Editing a Minibinder at a Helical Face of a DUF6794 Domain

The target is the DUF6794 domain-containing protein from Bacteroidota, and the site considered here is a mixed surface built mostly from helices. Leu63, Phe72, Ile83, Phe86, Leu88 and Trp91 offer greasy patches, but Glu65, Gln71 and Gln79 lie among them, and Gly68 and Gly87 present almost no side chain at all. A binder must therefore cover nonpolar surface without leaving polar groups unsatisfied. No binding experiment stands behind this account: structures and rankings alike are computed, not measured.

Target sequence: MPSYFLSTALCLLLSFGAFTQTSAPTTPTQIEAAYAWRVKQEMLYGVYIPRDLGEAFVQLTRLSEASGREQFLRLSEQQAVTIPFFGLGRWISLNWGFYEGSRLTVYLNELGLHHPDDMTRFVLVMYHRYLNKKPLNPQPVIAGFSEMRRTAETEQKLRGQILHEEIRKREVPKAAGGE

The starting binder is a 65-residue minibinder that meets this surface mainly through its strands.

Starting binder sequence: MFRLLSFESFKKHLENPRRGMVEAILNKEEYEELRRRFKDKKIDFYKYEEAEDEGGDIYVARFAQ

In its modelled complex, binder Phe2 lies against target Gly87, Leu88 and Trp91, while Leu4 pairs backbone to backbone with Leu63 and Glu65. Binder Glu23 hydrogen-bonds to the backbone of Leu88, and Tyr48 and Ile58 both cover Ile83. Each candidate below is compared with the current lead, which at first is this design.

The first candidate carries L4T, in the first strand, and it underperforms the lead in silico, so the lead stays. Thr4 keeps the backbone pairing with target Leu63 and Glu65 and still sits against Ser64 and Gly68, but the pose shifts and binder Ile25 loses Phe72. A plausible reason is that threonine is smaller and more polar than leucine, and so anchors the strand less well.

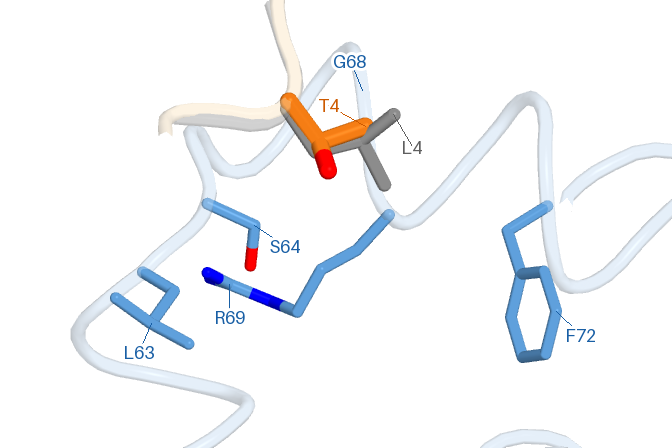
L4T, with the old side chain in gray, the new one in orange and target residues Leu63, Ser64, Gly68, Arg69 and Phe72 in blue. The close-ups each come from a single predicted structure, whose polar contacts are dashed; the text follows the consensus of the predictions, so the two can differ.

Next come Y48H, in the third strand, and E54N, in a loop, made together. The pair ranks level with the lead and is not carried forward. Tyr48 touches target Thr82 and Ile83 and hydrogen-bonds to the backbone of Ile83; His48 retains only the packing against Ile83. Position 54 has no steady target contact before or after. The lost contacts would suggest a penalty, and the model does not show one.

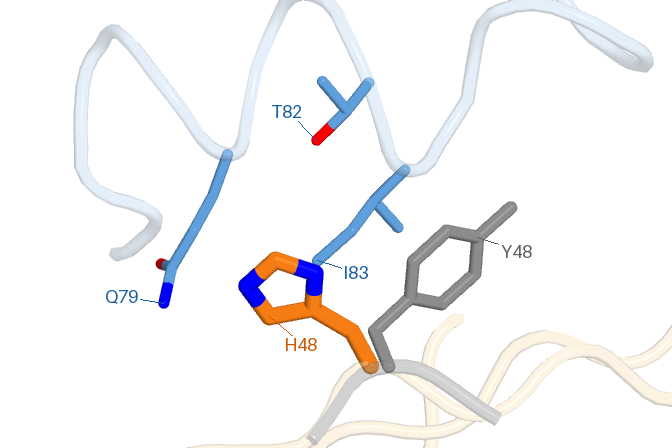
Y48H, with target residues Gln79, Thr82 and Ile83.

I58L, in the fourth strand, is tried alone and ranks worse, leaving the lead unchanged. Both side chains rest on target Ile83, so position 58 itself explains little. The visible differences lie elsewhere: the backbone hydrogen bond from binder Ser6 to Glu65 disappears, and Ile25 exchanges Gln71 for Ile83. Leucine matches isoleucine in size and polarity but not in shape, which may be enough to disturb the fit.

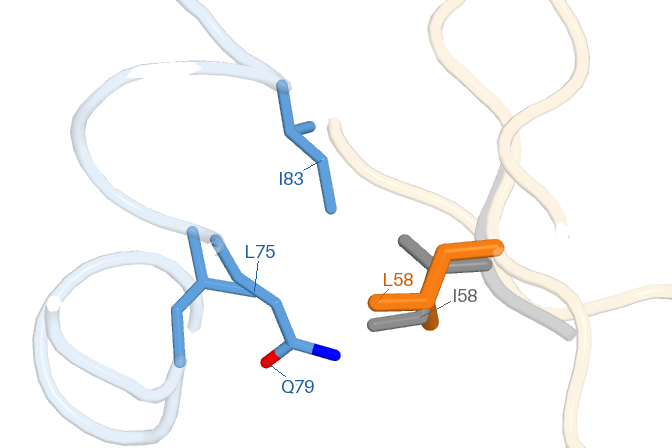
I58L, with target residues Leu75, Gln79 and Ile83.

F2Y and I58Y put a tyrosine on each of two strands. This candidate ranks far worse, and the lead holds. The model settles on no reliable placement for it, so new contacts cannot be read. What is at stake is Phe2's cover of target Gly87, Leu88 and Trp91 and Ile58's cover of Ile83. Tyrosine adds a polar hydroxyl at position 2 and much more bulk at position 58; either could be harmful, and the pair cannot be separated.

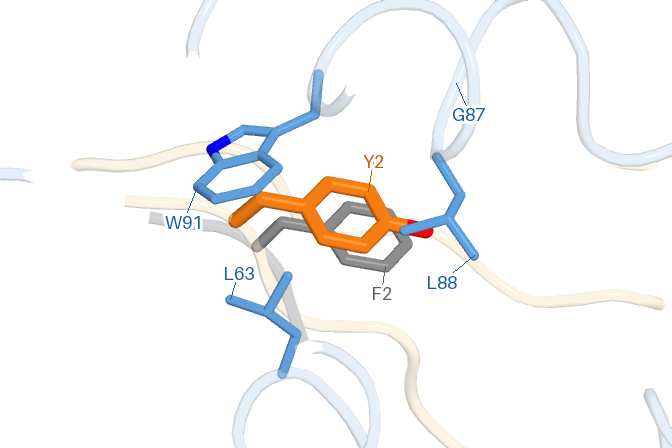
F2Y, with target residues Leu63, Gly87, Leu88 and Trp91.

Y46E and V60T, on the third and fourth strands, are combined in the next candidate. It outperforms the lead in silico, and both edits are carried forward. Tyr46 has no steady target contact, and Glu46 only grazes Phe86. Val60 merely brushes Ile83, whereas Thr60 sits firmly against it. Threonine is close to valine in size and keeps a methyl group that can meet a nonpolar neighbor, but the gain belongs to the pair, not demonstrably to either edit.

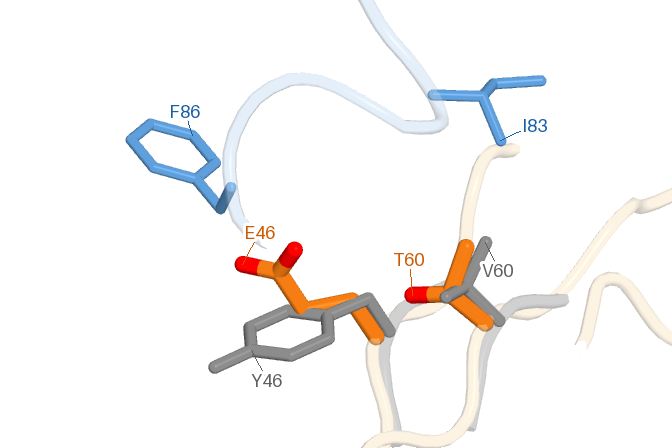
V60T and Y46E, with target residues Ile83 and Phe86.

With that lead in place, E46R and I58L are tested together. The result ranks far worse, so Glu46 and Ile58 remain. No trustworthy pose emerges, which leaves only the previous contacts to consider: a slight touch on target Phe86 from Glu46 and packing on Ile83 from Ile58. Since I58L also ranks worse alone in the earlier background, it may contribute here, while the charge reversal at 46 could add to the damage.

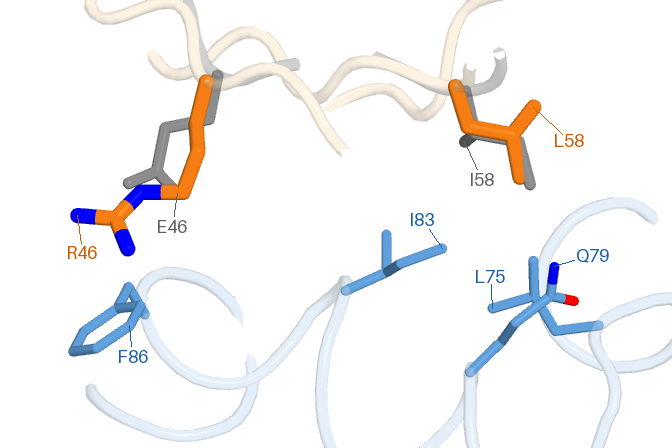
I58L and E46R, with target residues Leu75, Gln79, Ile83 and Phe86.

S6R and E54A alter two loop positions, and the candidate ranks about even with the lead, which is kept. Ser6 rests on target Ser67; Arg6 does too, reaches Gln71 as well, and makes a backbone hydrogen bond to Glu65. Ile25 gains a backbone hydrogen bond to Gln71 but loses Phe72, and Leu4 loses Gly68. Residue 54 again makes no steady contact. The longer arginine's gains may simply be offset by the losses around it.

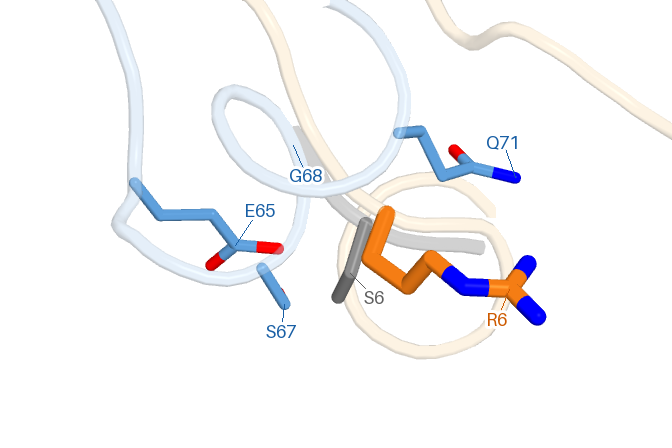
S6R, with target residues Glu65, Ser67, Gly68 and Gln71.

F10M, in the first helix, makes no clear difference to the ranking, and the lead is retained. Neither side chain has a steady target contact, though binder Glu50 gains packing against Gln79. The even result is consistent with one nonpolar side chain replacing another away from the interface.

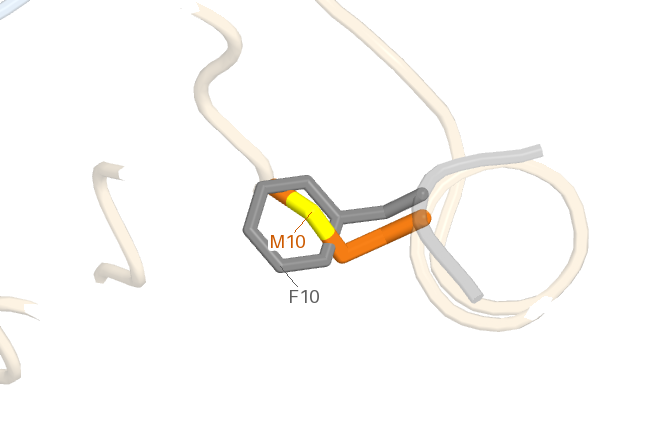
F10M, with no target residue close enough to be drawn.

L4E and Y48D place an acid on each of two strands. Together they rank far worse, and the lead stands. Glu4 keeps the backbone pairing with target Leu63 and Glu65 but loses Gly68. Asp48 gives up Thr82 and the hydrogen bond to the backbone of Ile83, gaining one to Gln79, while binder Glu50 swaps its hydrogen bond from Gln79 to Gln78. Negative charge near Glu65 or against Ile83 is a likely problem, though the pair does not show which edit costs more.

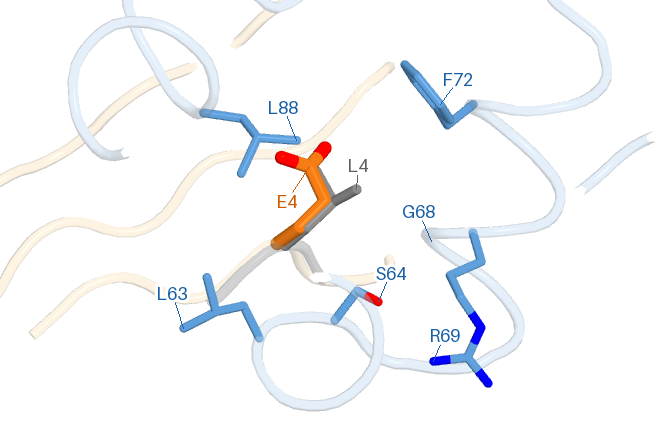
L4E, with target residues Leu63, Ser64, Gly68, Arg69, Phe72 and Leu88.

K39P, in a loop, and R62I, in the fourth strand, form the next pair, which ranks better and becomes the current lead. Position 39 touches nothing steadily on the target in either form. Arg62 lies against Phe86 and Gly87; Ile62 keeps only Gly87, while Glu50 gains packing on Gln79. Isoleucine avoids crowding a charge against this nonpolar stretch, which may help, but the contacts do not settle the matter or divide the credit.

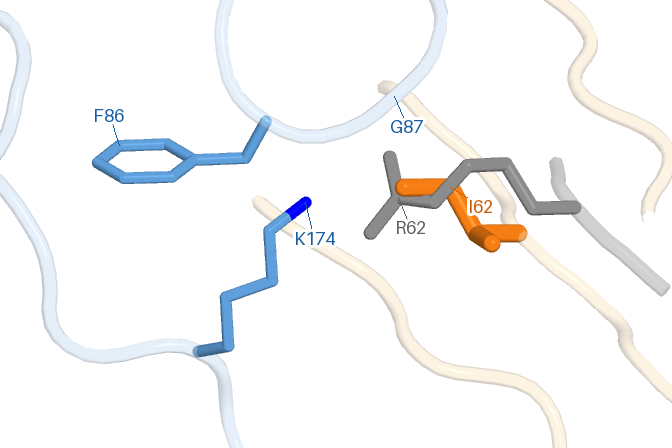
R62I, with target residues Phe86, Gly87 and Lys174.

L4E now appears by itself, and it ranks far worse than the lead, which is unchanged. The backbone pairing with target Leu63 and Glu65 survives, as does the contact with Ser64, but Gly68 is lost, the pose shifts, and binder Ser6 no longer meets Ser67. Here the edit alone accounts for the drop. Replacing a nonpolar side chain with a negative one close to Glu65 is the probable cause.

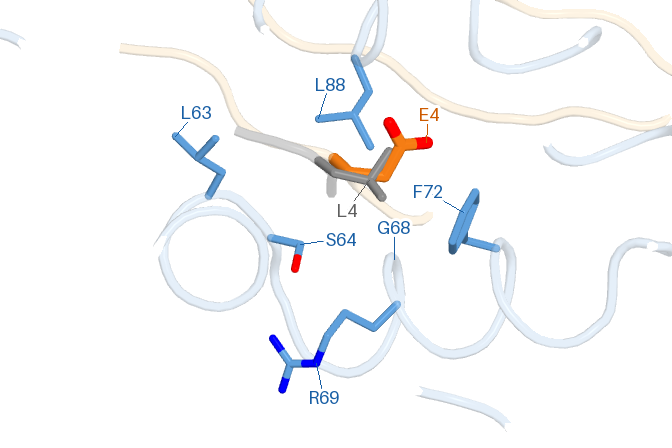
L4E, with target residues Leu63, Ser64, Gly68, Arg69, Phe72 and Leu88.

S6G, in the loop after the first strand, outperforms the lead in silico and is carried forward. Ser6 makes a backbone hydrogen bond to target Glu65, a further hydrogen bond to the same residue, and packing contact with Ser67. Gly6 has no side chain to offer, yet its backbone hydrogen-bonds to both Glu65 and Ser67. The smaller residue probably lets the loop settle closer to the target.

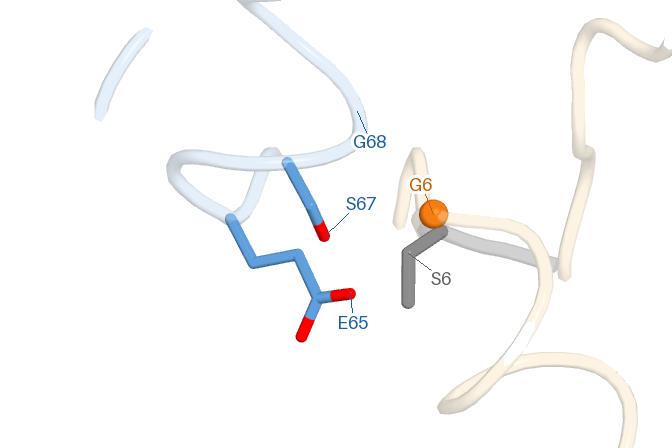
S6G, with target residues Glu65, Ser67 and Gly68.

E23L and I58K, on the second and fourth strands, are made together; the candidate ranks worse, and the lead remains. Leu23 covers target Gly87 and Leu88 but cannot replace Glu23's side-chain hydrogen bond to the backbone of Leu88. Lys58 still packs on Ile83, and Ile25 loses Gln71. The missing hydrogen bond and a charge set against Ile83 are both reasonable suspects, and neither is isolated.

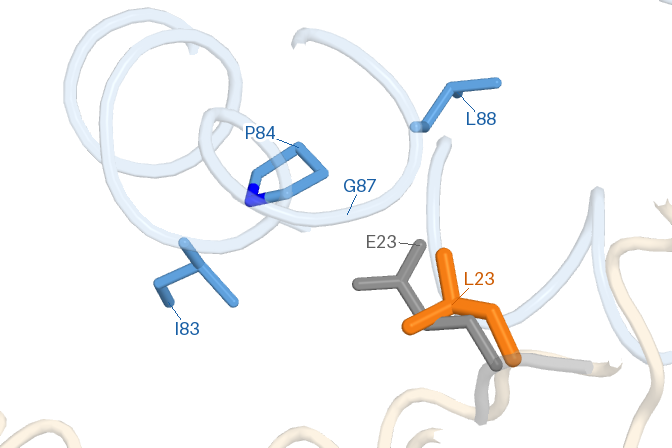
E23L, with target residues Ile83, Pro84, Gly87 and Leu88.

L4I and Y48R give a candidate that underperforms in silico, so neither is kept. Ile4 preserves all of Leu4's contacts and adds target Leu88. Arg48 holds Ile83 and reaches Phe86, but loses Thr82 and the hydrogen bond to the backbone of Ile83. Nearby, Ile25 trades Gln71 and Leu75 for Ile83, and Glu49 takes over the hydrogen bond to Gln79 from Glu50. Exchanging an aromatic ring for a flexible charged chain may be what costs, but the pair leaves this open.

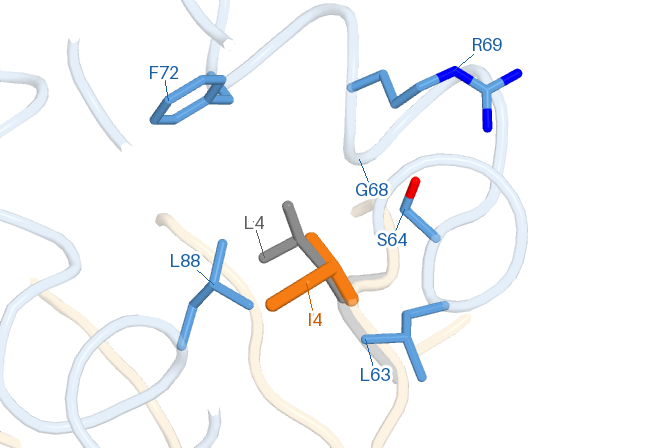
L4I, with target residues Leu63, Ser64, Gly68, Arg69, Phe72 and Leu88.

R3I and L5H, both in the first strand, rank on a par with the lead and are not adopted. Arg3 barely meets target Leu63 and Glu65; Ile3 pairs by backbone with Leu63 and packs on Leu63, Leu88 and Trp91. His5 only skims Glu65 and Gly68, where Leu5 packs on Glu65. Phe2 meanwhile leaves Gly87, Leu88 and Trp91 for Leu63, Ser64 and Glu65. One nonpolar residue seems to take over part of the other's role, with no net predicted gain.

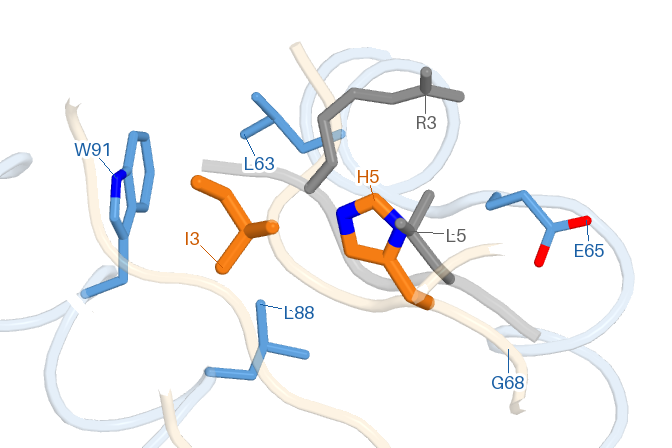
R3I and L5H, with target residues Leu63, Glu65, Gly68, Leu88 and Trp91.

R3Y and L5F revisit the same two positions, and again the ranking is essentially unchanged and the lead stays. Tyr3 packs on target Leu63, Ser64 and Glu65, and its side chain hydrogen-bonds to the backbone of Ser64. Phe5 makes only light contact with Glu65 and Gly68, less than Leu5's packing on Glu65. The gain at 3 may be balanced by the weaker contact at 5.

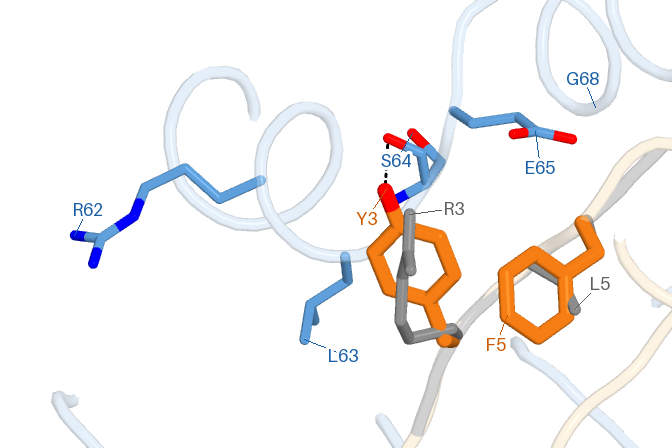
R3Y and L5F, with target residues Arg62, Leu63, Ser64, Glu65 and Gly68.

E23P, in the second strand, ranks far worse, and the lead keeps its glutamate. Pro23 touches target Gly87, Leu88 and Trp91, but the hydrogen bond to the backbone of Leu88 is gone and the pose shifts. Phe2 loses all three of its partners, Gly87, Leu88 and Trp91, while Leu4 gains Trp91 and Leu5 gains Gly68 and Leu88. Proline is rigid and lacks glutamate's hydrogen-bonding side chain, so both the strand and its polar anchor probably suffer.

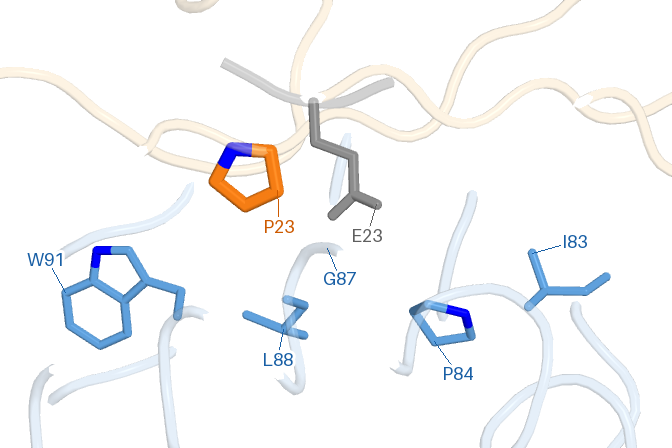
E23P, with target residues Ile83, Pro84, Gly87, Leu88 and Trp91.

The overall best is therefore the lead established by S6G, which also carries Y46E, V60T, K39P and R62I. It ranks far better than the starting design, and its predicted interface is confident.

Final binder sequence: MFRLLGFESFKKHLENPRRGMVEAILNKEEYEELRRRFPDKKIDFEKYEEAEDEGGDIYTAIFAQ

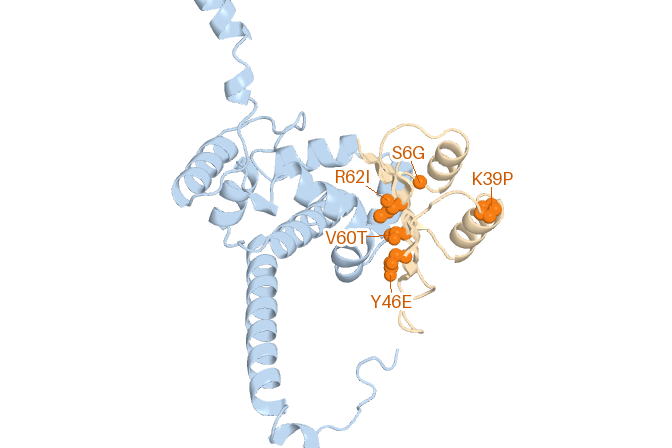
The whole final complex, with the target in pale blue, the binder in pale orange and the side chains that differ from the start as orange spheres.

What the predictions favor at this target is a nonpolar first strand with a few well-placed polar contacts around it. Position 4 carries much of the interface and favors leucine: threonine ranks worse and glutamate far worse, each on its own, even though the backbone pairing with target Leu63 and Glu65 persists. Isoleucine there is unresolved, having been tried only alongside Y48R. Phenylalanine at position 2 covers Gly87, Leu88 and Trp91 and is worth keeping, although its one replacement came with a second edit. Positions 3 and 5 appear more tolerant, at least in the pairs tried.

At position 6, small is best: glycine outranks serine and lets the backbone meet Glu65 and Ser67. Position 23 needs a side chain that can hydrogen-bond to the backbone of Leu88, and proline should be avoided there. Facing Ile83, isoleucine at 58 is preferred to leucine, and larger or charged replacements fare poorly in combination. Threonine at 60 and isoleucine at 62 belong to improved pairs, so they are promising rather than proven individually. Tyrosine at 48 is a sensible default, since aspartate and arginine appear only in candidates that rank lower, but histidine's even result argues against calling it essential. Above all, the predictions advise against placing negative charge at position 4, beside Glu65, and against judging an edit by contact alone, because several poorly ranked candidates keep most of theirs.